Substitutions in an antibody Fv directed at a syntaxin domain

The target is the Syntaxin 6/10/61 N-terminal domain-containing protein from Pancrustacea.

Target sequence: MTLENPFFVVKDEVCKALNKNRGLYGRWTELQNVVTSPTINGGGGIPISREELDWTTTELRKALRSIEWDLDDLEDTIYIL

Starting Fv, with the heavy chain (HC) and light chain (LC) each numbered sequentially: VH: QVQLQESGPGLVKPSETLSLTCTVSGFTSSRSLWHWVRQAPGKGLEWLGVITNDGSTDYNTPFTSRLTISVDTSKNQFSLKLSSVTAADTAVYYCARGGRSPRAHWGQGTLVTVSS VL: EIVLTQSPDFQSVTPKEKVTITCRASQSVDLHLHWYQQKPDQSPKLLIKHDDTLLSGIPSRFSGSGSGTDFTLTINSLEAEDAATYYCQQIENNRLTFGQGTKLEIK

The two are predicted to dock like this:
């Protein structure tokens, strides 16, 4: 009953969400380092806008909240016979 | 699987109280949220309110004065009482179990008609 | 306090056409928008969660997009079985908000 088992359906959804968020988290970390480091900004590198950091921070918060909700779904499937 | 079944009178007279029970078969967790949603004929979905297992409720604003939702966790049941009904309260009533996630387990719905 | 406004209310569509349904939220930021399908005499069925994530078992012709206050459900090549009413929905602090619905009919 692989396609009808809710645990494995929701587990797959959670795994996909985690993979999607890994890239977003990495970008967020990069942006934090660039924005807070005057040597990168003053070294002739590519300018990093505060808008991109703000957008990425917002998207990361939304993504983490959705993971929390997806984990609640997964937990519910463990309690279904 | 988790299944929800609405039960109660299909006909209620105006000014009386509409009373429904949702029976949940299967397991519930302490984090379950139990919702009531209705749909008047030909109209959209309307959220009525929610109750947690510990009895905390939140009601949609138009219903705060008329709506009571309660839970009996020992029986895996939760209930809806809507007082002072009119013909505008005629609808299919759904119960649903969920959490913070949009994925909910819906009952099949029960039509309640408000008529003399 | 969040209001979801869908457009259009109704659309008559021929098979294989692309259909676009929009949902506008009264507030943005930290919203996740979800899409439900409801066929006559059936309970609502979740199609898309978290703006753009297609649930398992839902055909790939369905997609979701958008951010902020403007969200879109797209059906790339409409099939007859897609005749239904579609609702956008969001959850905040355990409260559910539904859009008013968009009814699709096949012609």
């Amino acid at each position: 009953m692989t396609l009808e088992n809710p645990f494995f359906v929701v587990k797959d959804e959670v795994c996909k969400a985690l993979n999607k968020n890994r890239g977003l988290y990495g970008r967020w970390t990069e942006l934090q380092n660039v924005v807070t480091s005057p040597t990168i900004n003053g070294g002739g590198g590519i300018p990093i806008s505060r808008e991109e950091l703000d957008w990425t921070t917002t998207e990361l918060r939304k993504a983490l909240r959705s993971i929390e909700w997806d984990l609640d779904d997964l937990e519910d499937t463990i309690y279904i016979l | 699987q988790v299944q929800l079944q609405e039960s109660g009178p299909g006909l209620v007279k105006p000014s009386e109280t509409l009373s429904l029970t949702c029976t949940v078969s299967g397991f519930t967790s302490s984090r379950s949220l139990w919702h009531w949603v209705r749909q008047a004929p030909g109209k959209g979905l309307e959220w009525l309110g929610v109750i947690t297992n510990d009895g905390s409720t939140d009601y949609n604003t138009p219903f705060t004065s008329r709506l009571t939702i309660s839970v009996d966790t020992s029986k895996n049941q939760f209930s809806l009482k809507l007082s002072s009904v009119t013909a505008a309260d005629t609808a299919v009533y759904y119960c649903a179990r969920g959490g913070r996630s949009p994925r909910a387990h819906w009952g099949q719905g029960t039509l309640v008609t408000v008529s003399s | 306090e969040i209001v979801l406004t869908q457009s259009p209310d109704f659309q008559s569509v021929t098979p294989k056409e692309k259909v676009t349904i929009t949902c506008r939220a009264s507030q943005s930021v930290d919203l996740h928008l979800h899409w439900y399908q409801q066929k006559p005499d059936q309970s609502p069925k979740l199609l898309i969660k978290h703006d753009d994530t297609l649930l398992s078992g839902i055909p790939s012709r369905f997609s979701g997009s958008g951010s902020g206050t403007d969200f879109t459900l797209t059906i790339n090549s409409l099939e007859a079985e897609d005749a239904a009413t579609y609702y956008c929905q969001q959850i905040e602090n355990n409260r559910l908000t539904f859009g008013q619905g968009t009814k699709l009919e096949i012609k």

All structures and outcomes described here are computed predictions, and none has been checked by experiment.

(1) Grafting HC R103Y/LC D52E onto the starting design, the initial template, loosens its predicted grip on the target. HC R103, in CDR-H3, forms salt bridges with target E13 and D73, while LC D52, in CDR-L2, pairs with target K20. The variant cannot be placed reliably. Losing the arginine's charge is a plausible cause, but its effect cannot be separated from that of lengthening the aspartate. The template is retained.

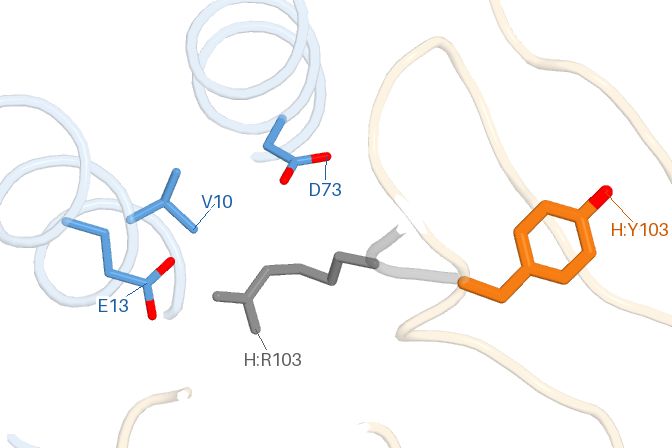
HC R103Y laid onto the template's pose, with the old side chain gray, the new one orange and target V10, E13 and D73 blue. In every panel, a dashed line is a polar contact in that particular model; the text follows the consensus of the predictions, so the two can differ.

(2) There is reason to expect that HC R31K/LC L33M makes binding stronger. In CDR-H1, arginine pairs with target D72 and E75, whereas lysine pairs with E75 alone. Position 33, in CDR-L1, makes no lasting target contact with either side chain. These contacts do not explain the gain, and neither substitution can be credited individually. The variant becomes the template.

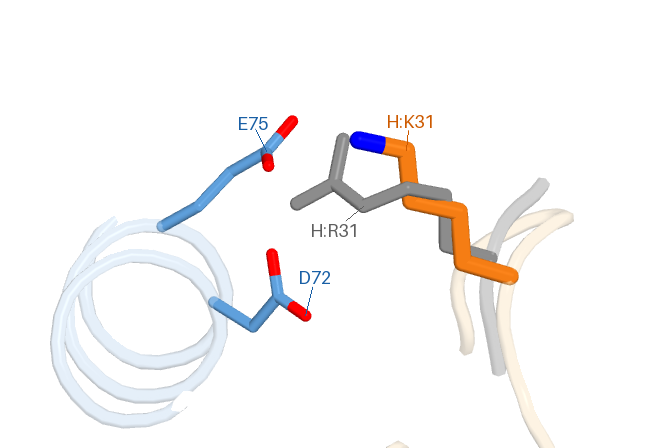
HC R31K beside target D72 and E75.

(3) When it comes to LC H32N, predicted binding gets much worse. The CDR-L1 histidine hydrogen-bonds to the backbone of target K62 and rests against K62 and S66. With asparagine, the binding arrangement is uncertain. Its small polar amide can still form hydrogen bonds, so the deficit may lie in poorer coverage of the helix surface. The substitution is dropped.

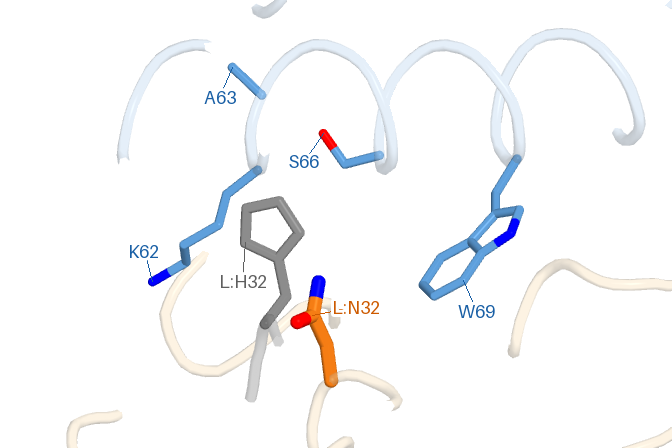
LC H32N with target K62, A63, S66 and W69.

(4) The computed outcome of LC S56L is a greatly destabilized complex. This CDR-L2 serine only grazes target V9 and E13, and the leucine variant has no dependable placement. Such light contact does not account for so large a loss, although the site may have little tolerance for a bulky nonpolar group. Serine stays.

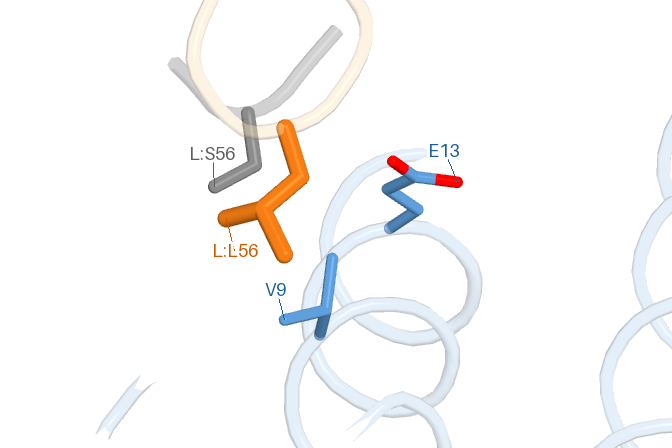
LC S56L superimposed on the template's pose, near target V9 and E13.

(5) LC L31K appears highly detrimental to modelled binding. The CDR-L1 leucine lies at the fringe of target K62 and R65. Lysine would bring another positive charge toward these basic residues, but the variant's pose is unresolved, so repulsion is only a possible contributor. The template keeps leucine.

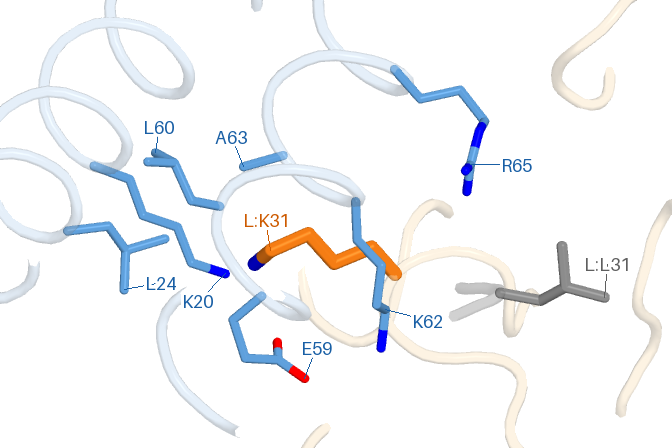
LC L31K laid onto the template's pose, with target residues including E59, K62 and R65.

(6) Introducing LC I91V into the template weakens its predicted hold on the target. Isoleucine, in CDR-L3, only brushes target W69, whereas the shorter valine settles against it. The contacts therefore leave the loss unexplained, and they show that closer contact at one residue need not mean a better design. Isoleucine is kept.

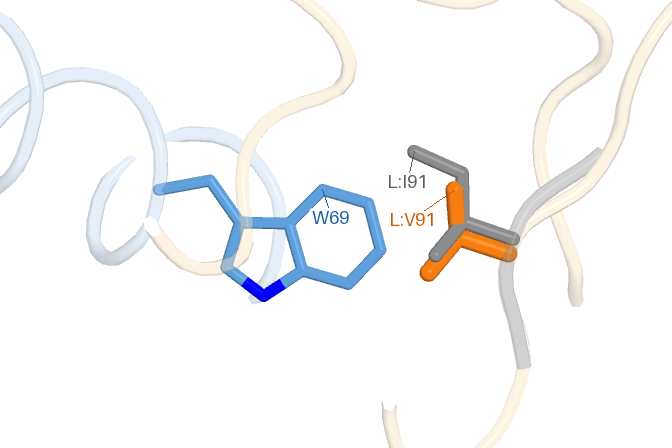
LC I91V next to target W69.

(7) HC R97K is expected to make binding far weaker. The arginine, at the base of CDR-H3, forms a salt bridge with target D76, and no trustworthy pose emerges with lysine. Because the charge is conserved, the result suggests a need for arginine's longer reach or the hydrogen-bonding geometry of its flat guanidinium group. The template is unchanged.

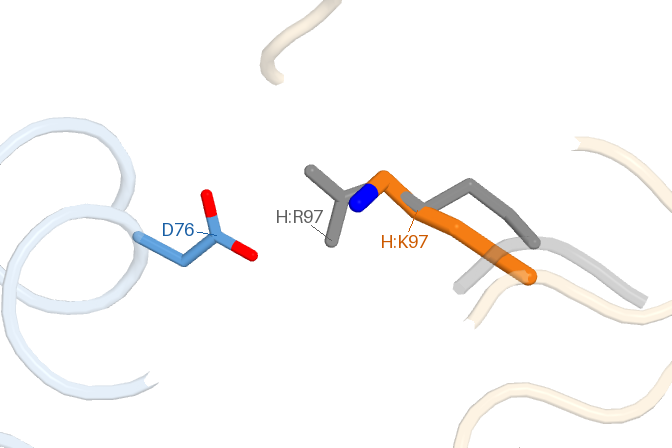
HC R97K overlaid on the template's pose, beside target D76.

(8) With HC S101W, computed binding gets much worse. The CDR-H3 serine sits against target W69 and hydrogen-bonds to D73, one helical turn away. The tryptophan variant cannot be positioned with confidence. Its indole is probably too large for the space between loop and helix, and the substitution is not carried forward.

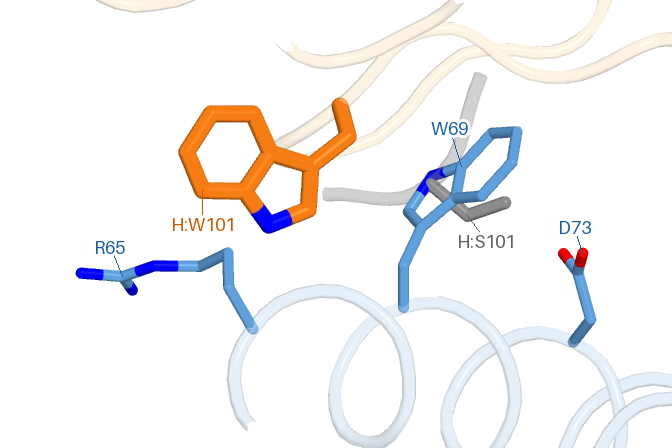
HC S101W with target R65, W69 and D73.

(9) The predicted outcome of LC L31D is a severely destabilized complex. Aspartate might seem a good partner for target K62 and R65, which leucine only skims, yet the variant has no well-defined pose. Since both charges fare badly here, a likelier explanation than simple repulsion is that a nonpolar side chain supports the conformation of CDR-L1. Leucine again remains.

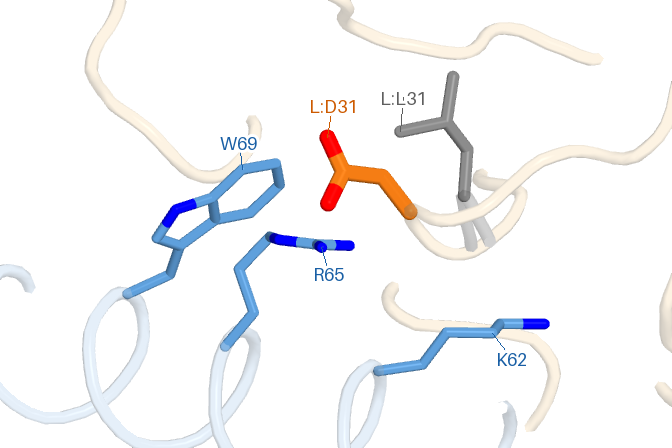
LC L31D laid onto the template's pose, near target K62, R65 and W69.

(10) LC H32L appears beneficial to predicted binding. Leucine gives up histidine's hydrogen bond to the backbone of target K62, but still lies against K62 and S66 and extends its contact to R65 and W69. Taken with the asparagine result, this suggests that nonpolar coverage of the tryptophan and the aliphatic stems of the basic residues matters more than the hydrogen bond. The variant becomes the template.

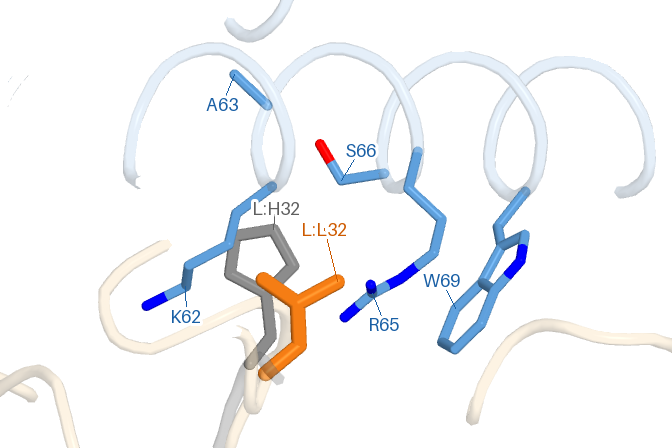
LC H32L with target K62, A63, R65, S66 and W69.

(11) Grafting HC R103F onto this template greatly loosens its modelled grip. Arginine's salt bridges with target E13 and D73 disappear, and phenylalanine finds no persistent contact in their place. HC S101, HC P102 and LC I91 also lose their packing against target W69. The arginine thus seems to help seat the surrounding loops, a role that an uncharged ring would fill poorly between acidic residues. It is retained.

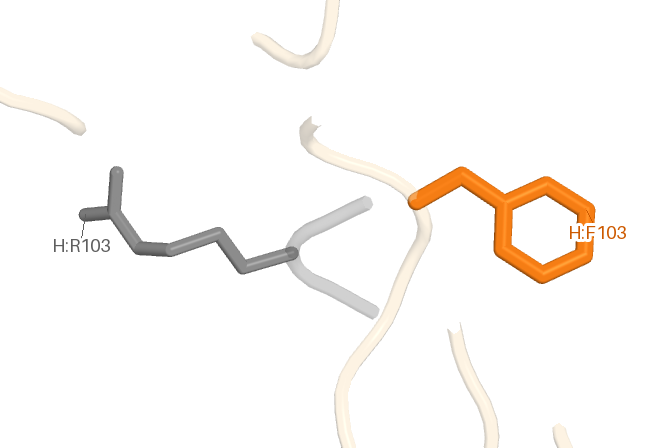
HC R103F, with the template laid onto the variant's pose and no target residue near enough to draw.

(12) There is reason to expect that HC G99L strengthens binding. Glycine makes no sustained contact from this CDR-H3 position, whereas leucine lies across target D72 and D76. Elsewhere, HC R103 gains contact with target V10 and HC P102 loses its packing against W69. Leucine probably fills vacant space along the helix, since even acidic residues offer some carbon surface. It joins the earlier accepted substitutions in the new template.

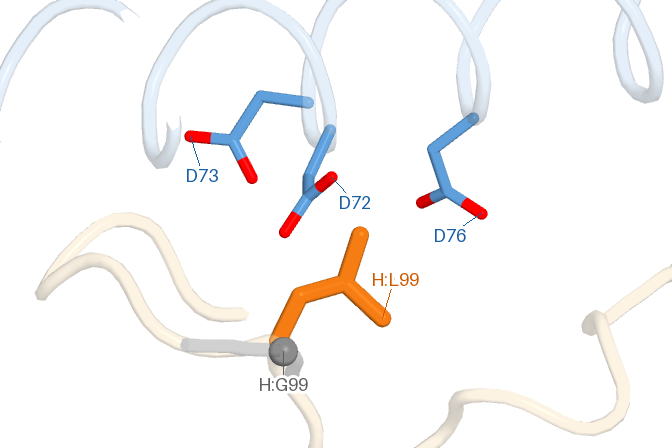
HC G99L beside target D72, D73 and D76.

(13) In the case of LC K49E, predicted binding gets far worse. The framework lysine rests on target E13 and forms salt bridges with E13 and D70. Glutamate instead puts a negative charge close to E13, D70 and D73, presumably turning attraction into repulsion. HC P102 regains contact with target W69 and HC R103 gains a salt bridge with D73, but HC R103 leaves V10 and LC S67 loses its hydrogen bond to W55. Lysine stays.

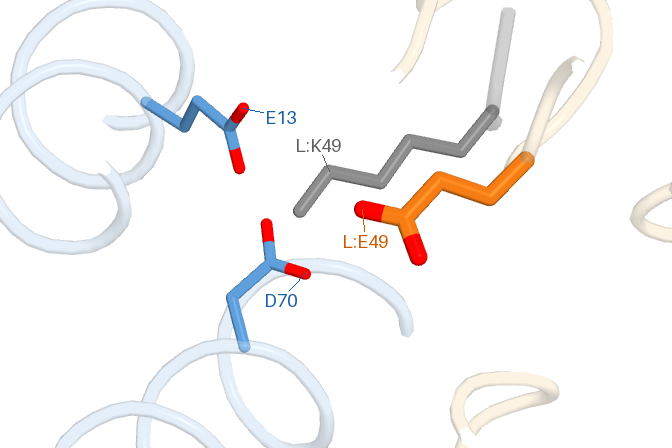
LC K49E with target E13 and D70.

(14) The modelled outcome of HC R103S is a much less stable complex. In the template, arginine touches target V10 and D73 and pairs with E13, while serine makes no consistent contact. HC S101 also loses its packing against target W69. New contacts from HC S29 to target D76 and from HC L99 to D73 evidently do not compensate. A small polar residue fares poorly, as the aromatic ones do, which points to a need for both length and positive charge. Arginine is kept.

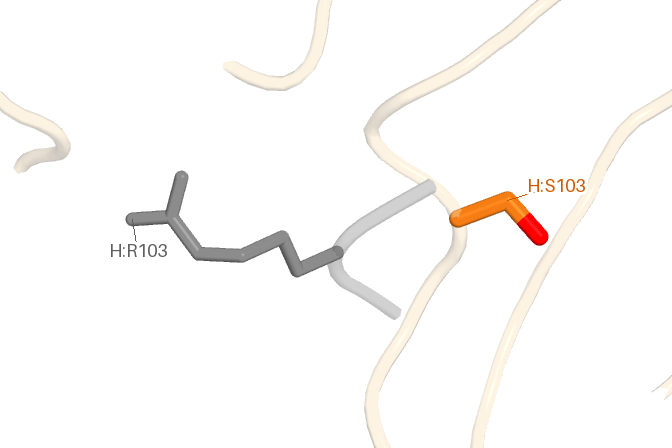
HC R103S, with the template superimposed on the variant's pose and no target residue within drawing range.

(15) LC L31V appears largely inconsequential for predicted binding. In the current template, this position hydrogen-bonds to target K62 through its own backbone, and valine preserves that bond. Tolerance of valine, set against the results for lysine and aspartate, fits a preference for nonpolar character with some freedom in size. The template keeps leucine.

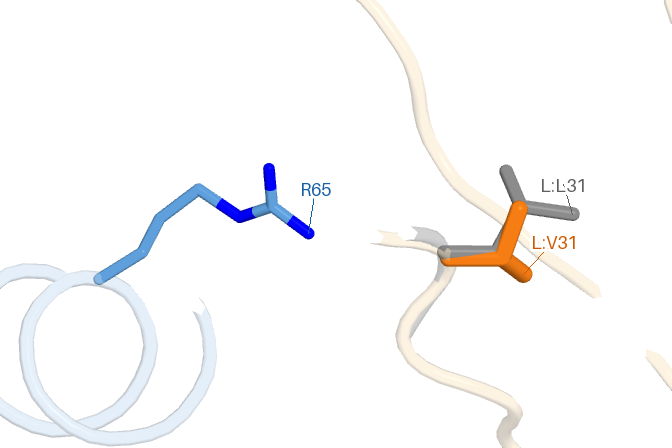
LC L31V near target R65.

(16) Placing HC P102V in the template loosens its computed grip. The CDR-H3 proline makes only marginal contact with target W69. Valine engages that ring more fully, but LC K49 no longer lies against target E13. Proline may be valuable chiefly for restricting the loop's backbone, and it is retained.

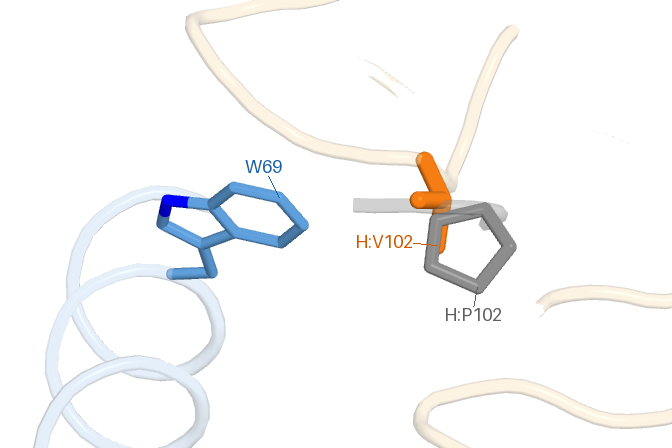
HC P102V next to target W69.

(17) HC S101G is expected to make binding neither appreciably stronger nor weaker. Glycine lacks serine's hydrogen bond to target D73 and only brushes W69, while HC R103 loses contact with target V10. These interactions seem dispensable, or offset in some way. Given the large penalty for tryptophan, small size probably matters more here than the hydroxyl. Serine remains.

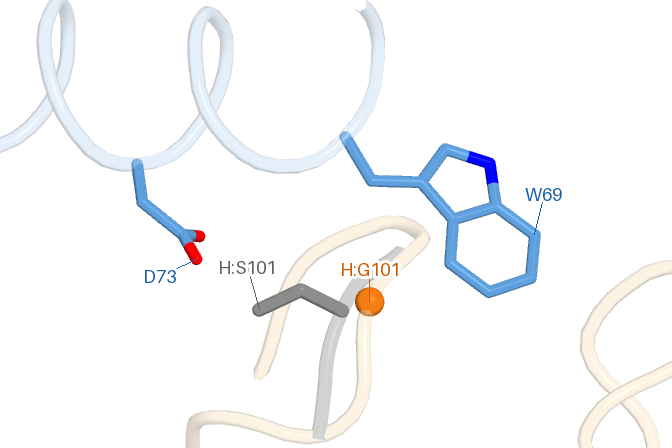
HC S101G with target W69 and D73.

The best design overall is variant 12, which carries HC R31K/G99L and LC H32L/L33M. It is predicted to bind far better than the starting Fv, and its interface is modelled with confidence.

Final sequence: VH: QVQLQESGPGLVKPSETLSLTCTVSGFTSSKSLWHWVRQAPGKGLEWLGVITNDGSTDYNTPFTSRLTISVDTSKNQFSLKLSSVTAADTAVYYCARGLRSPRAHWGQGTLVTVSS VL: EIVLTQSPDFQSVTPKEKVTITCRASQSVDLLMHWYQQKPDQSPKLLIKHDDTLLSGIPSRFSGSGSGTDFTLTINSLEAEDAATYYCQQIENNRLTFGQGTKLEIK

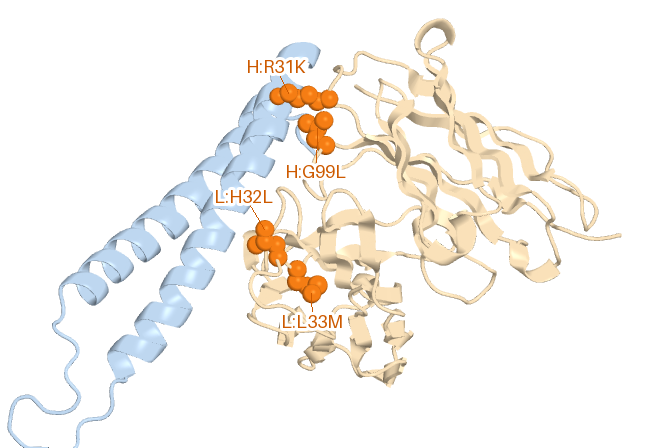
The whole final complex, with the target pale blue, the Fv pale orange and the side chains that differ from the start as orange spheres.

The predictions favor a binder that presents positive charge to the target's acidic helical surface. HC K31 pairs with target E75, HC R97 with D76, HC R100 with E68 and D72, HC R103 with E13, and LC K49 with E13 and D70. The evidence is clearest for arginine at HC 97 and HC 103 and for keeping lysine at LC 49. The target's basic residues are met by aspartates, with LC D30, D51 and D52 facing target R61, K62 and K20, respectively.

Nonpolar contact complements these charges. Leucine is favored at LC 32, against the target stretch from K62 to W69, and at HC 99, across target D72 and D76, while HC F27 covers target Y79. The models also prefer an aliphatic residue at LC 31, a small one at HC 101, proline at HC 102 and isoleucine at LC 91. They argue against either charge at LC 31, asparagine at LC 32, an acid at LC 49, uncharged residues at HC 103, added bulk at HC 101 or LC 56, and treating lysine as equivalent to arginine at HC 97.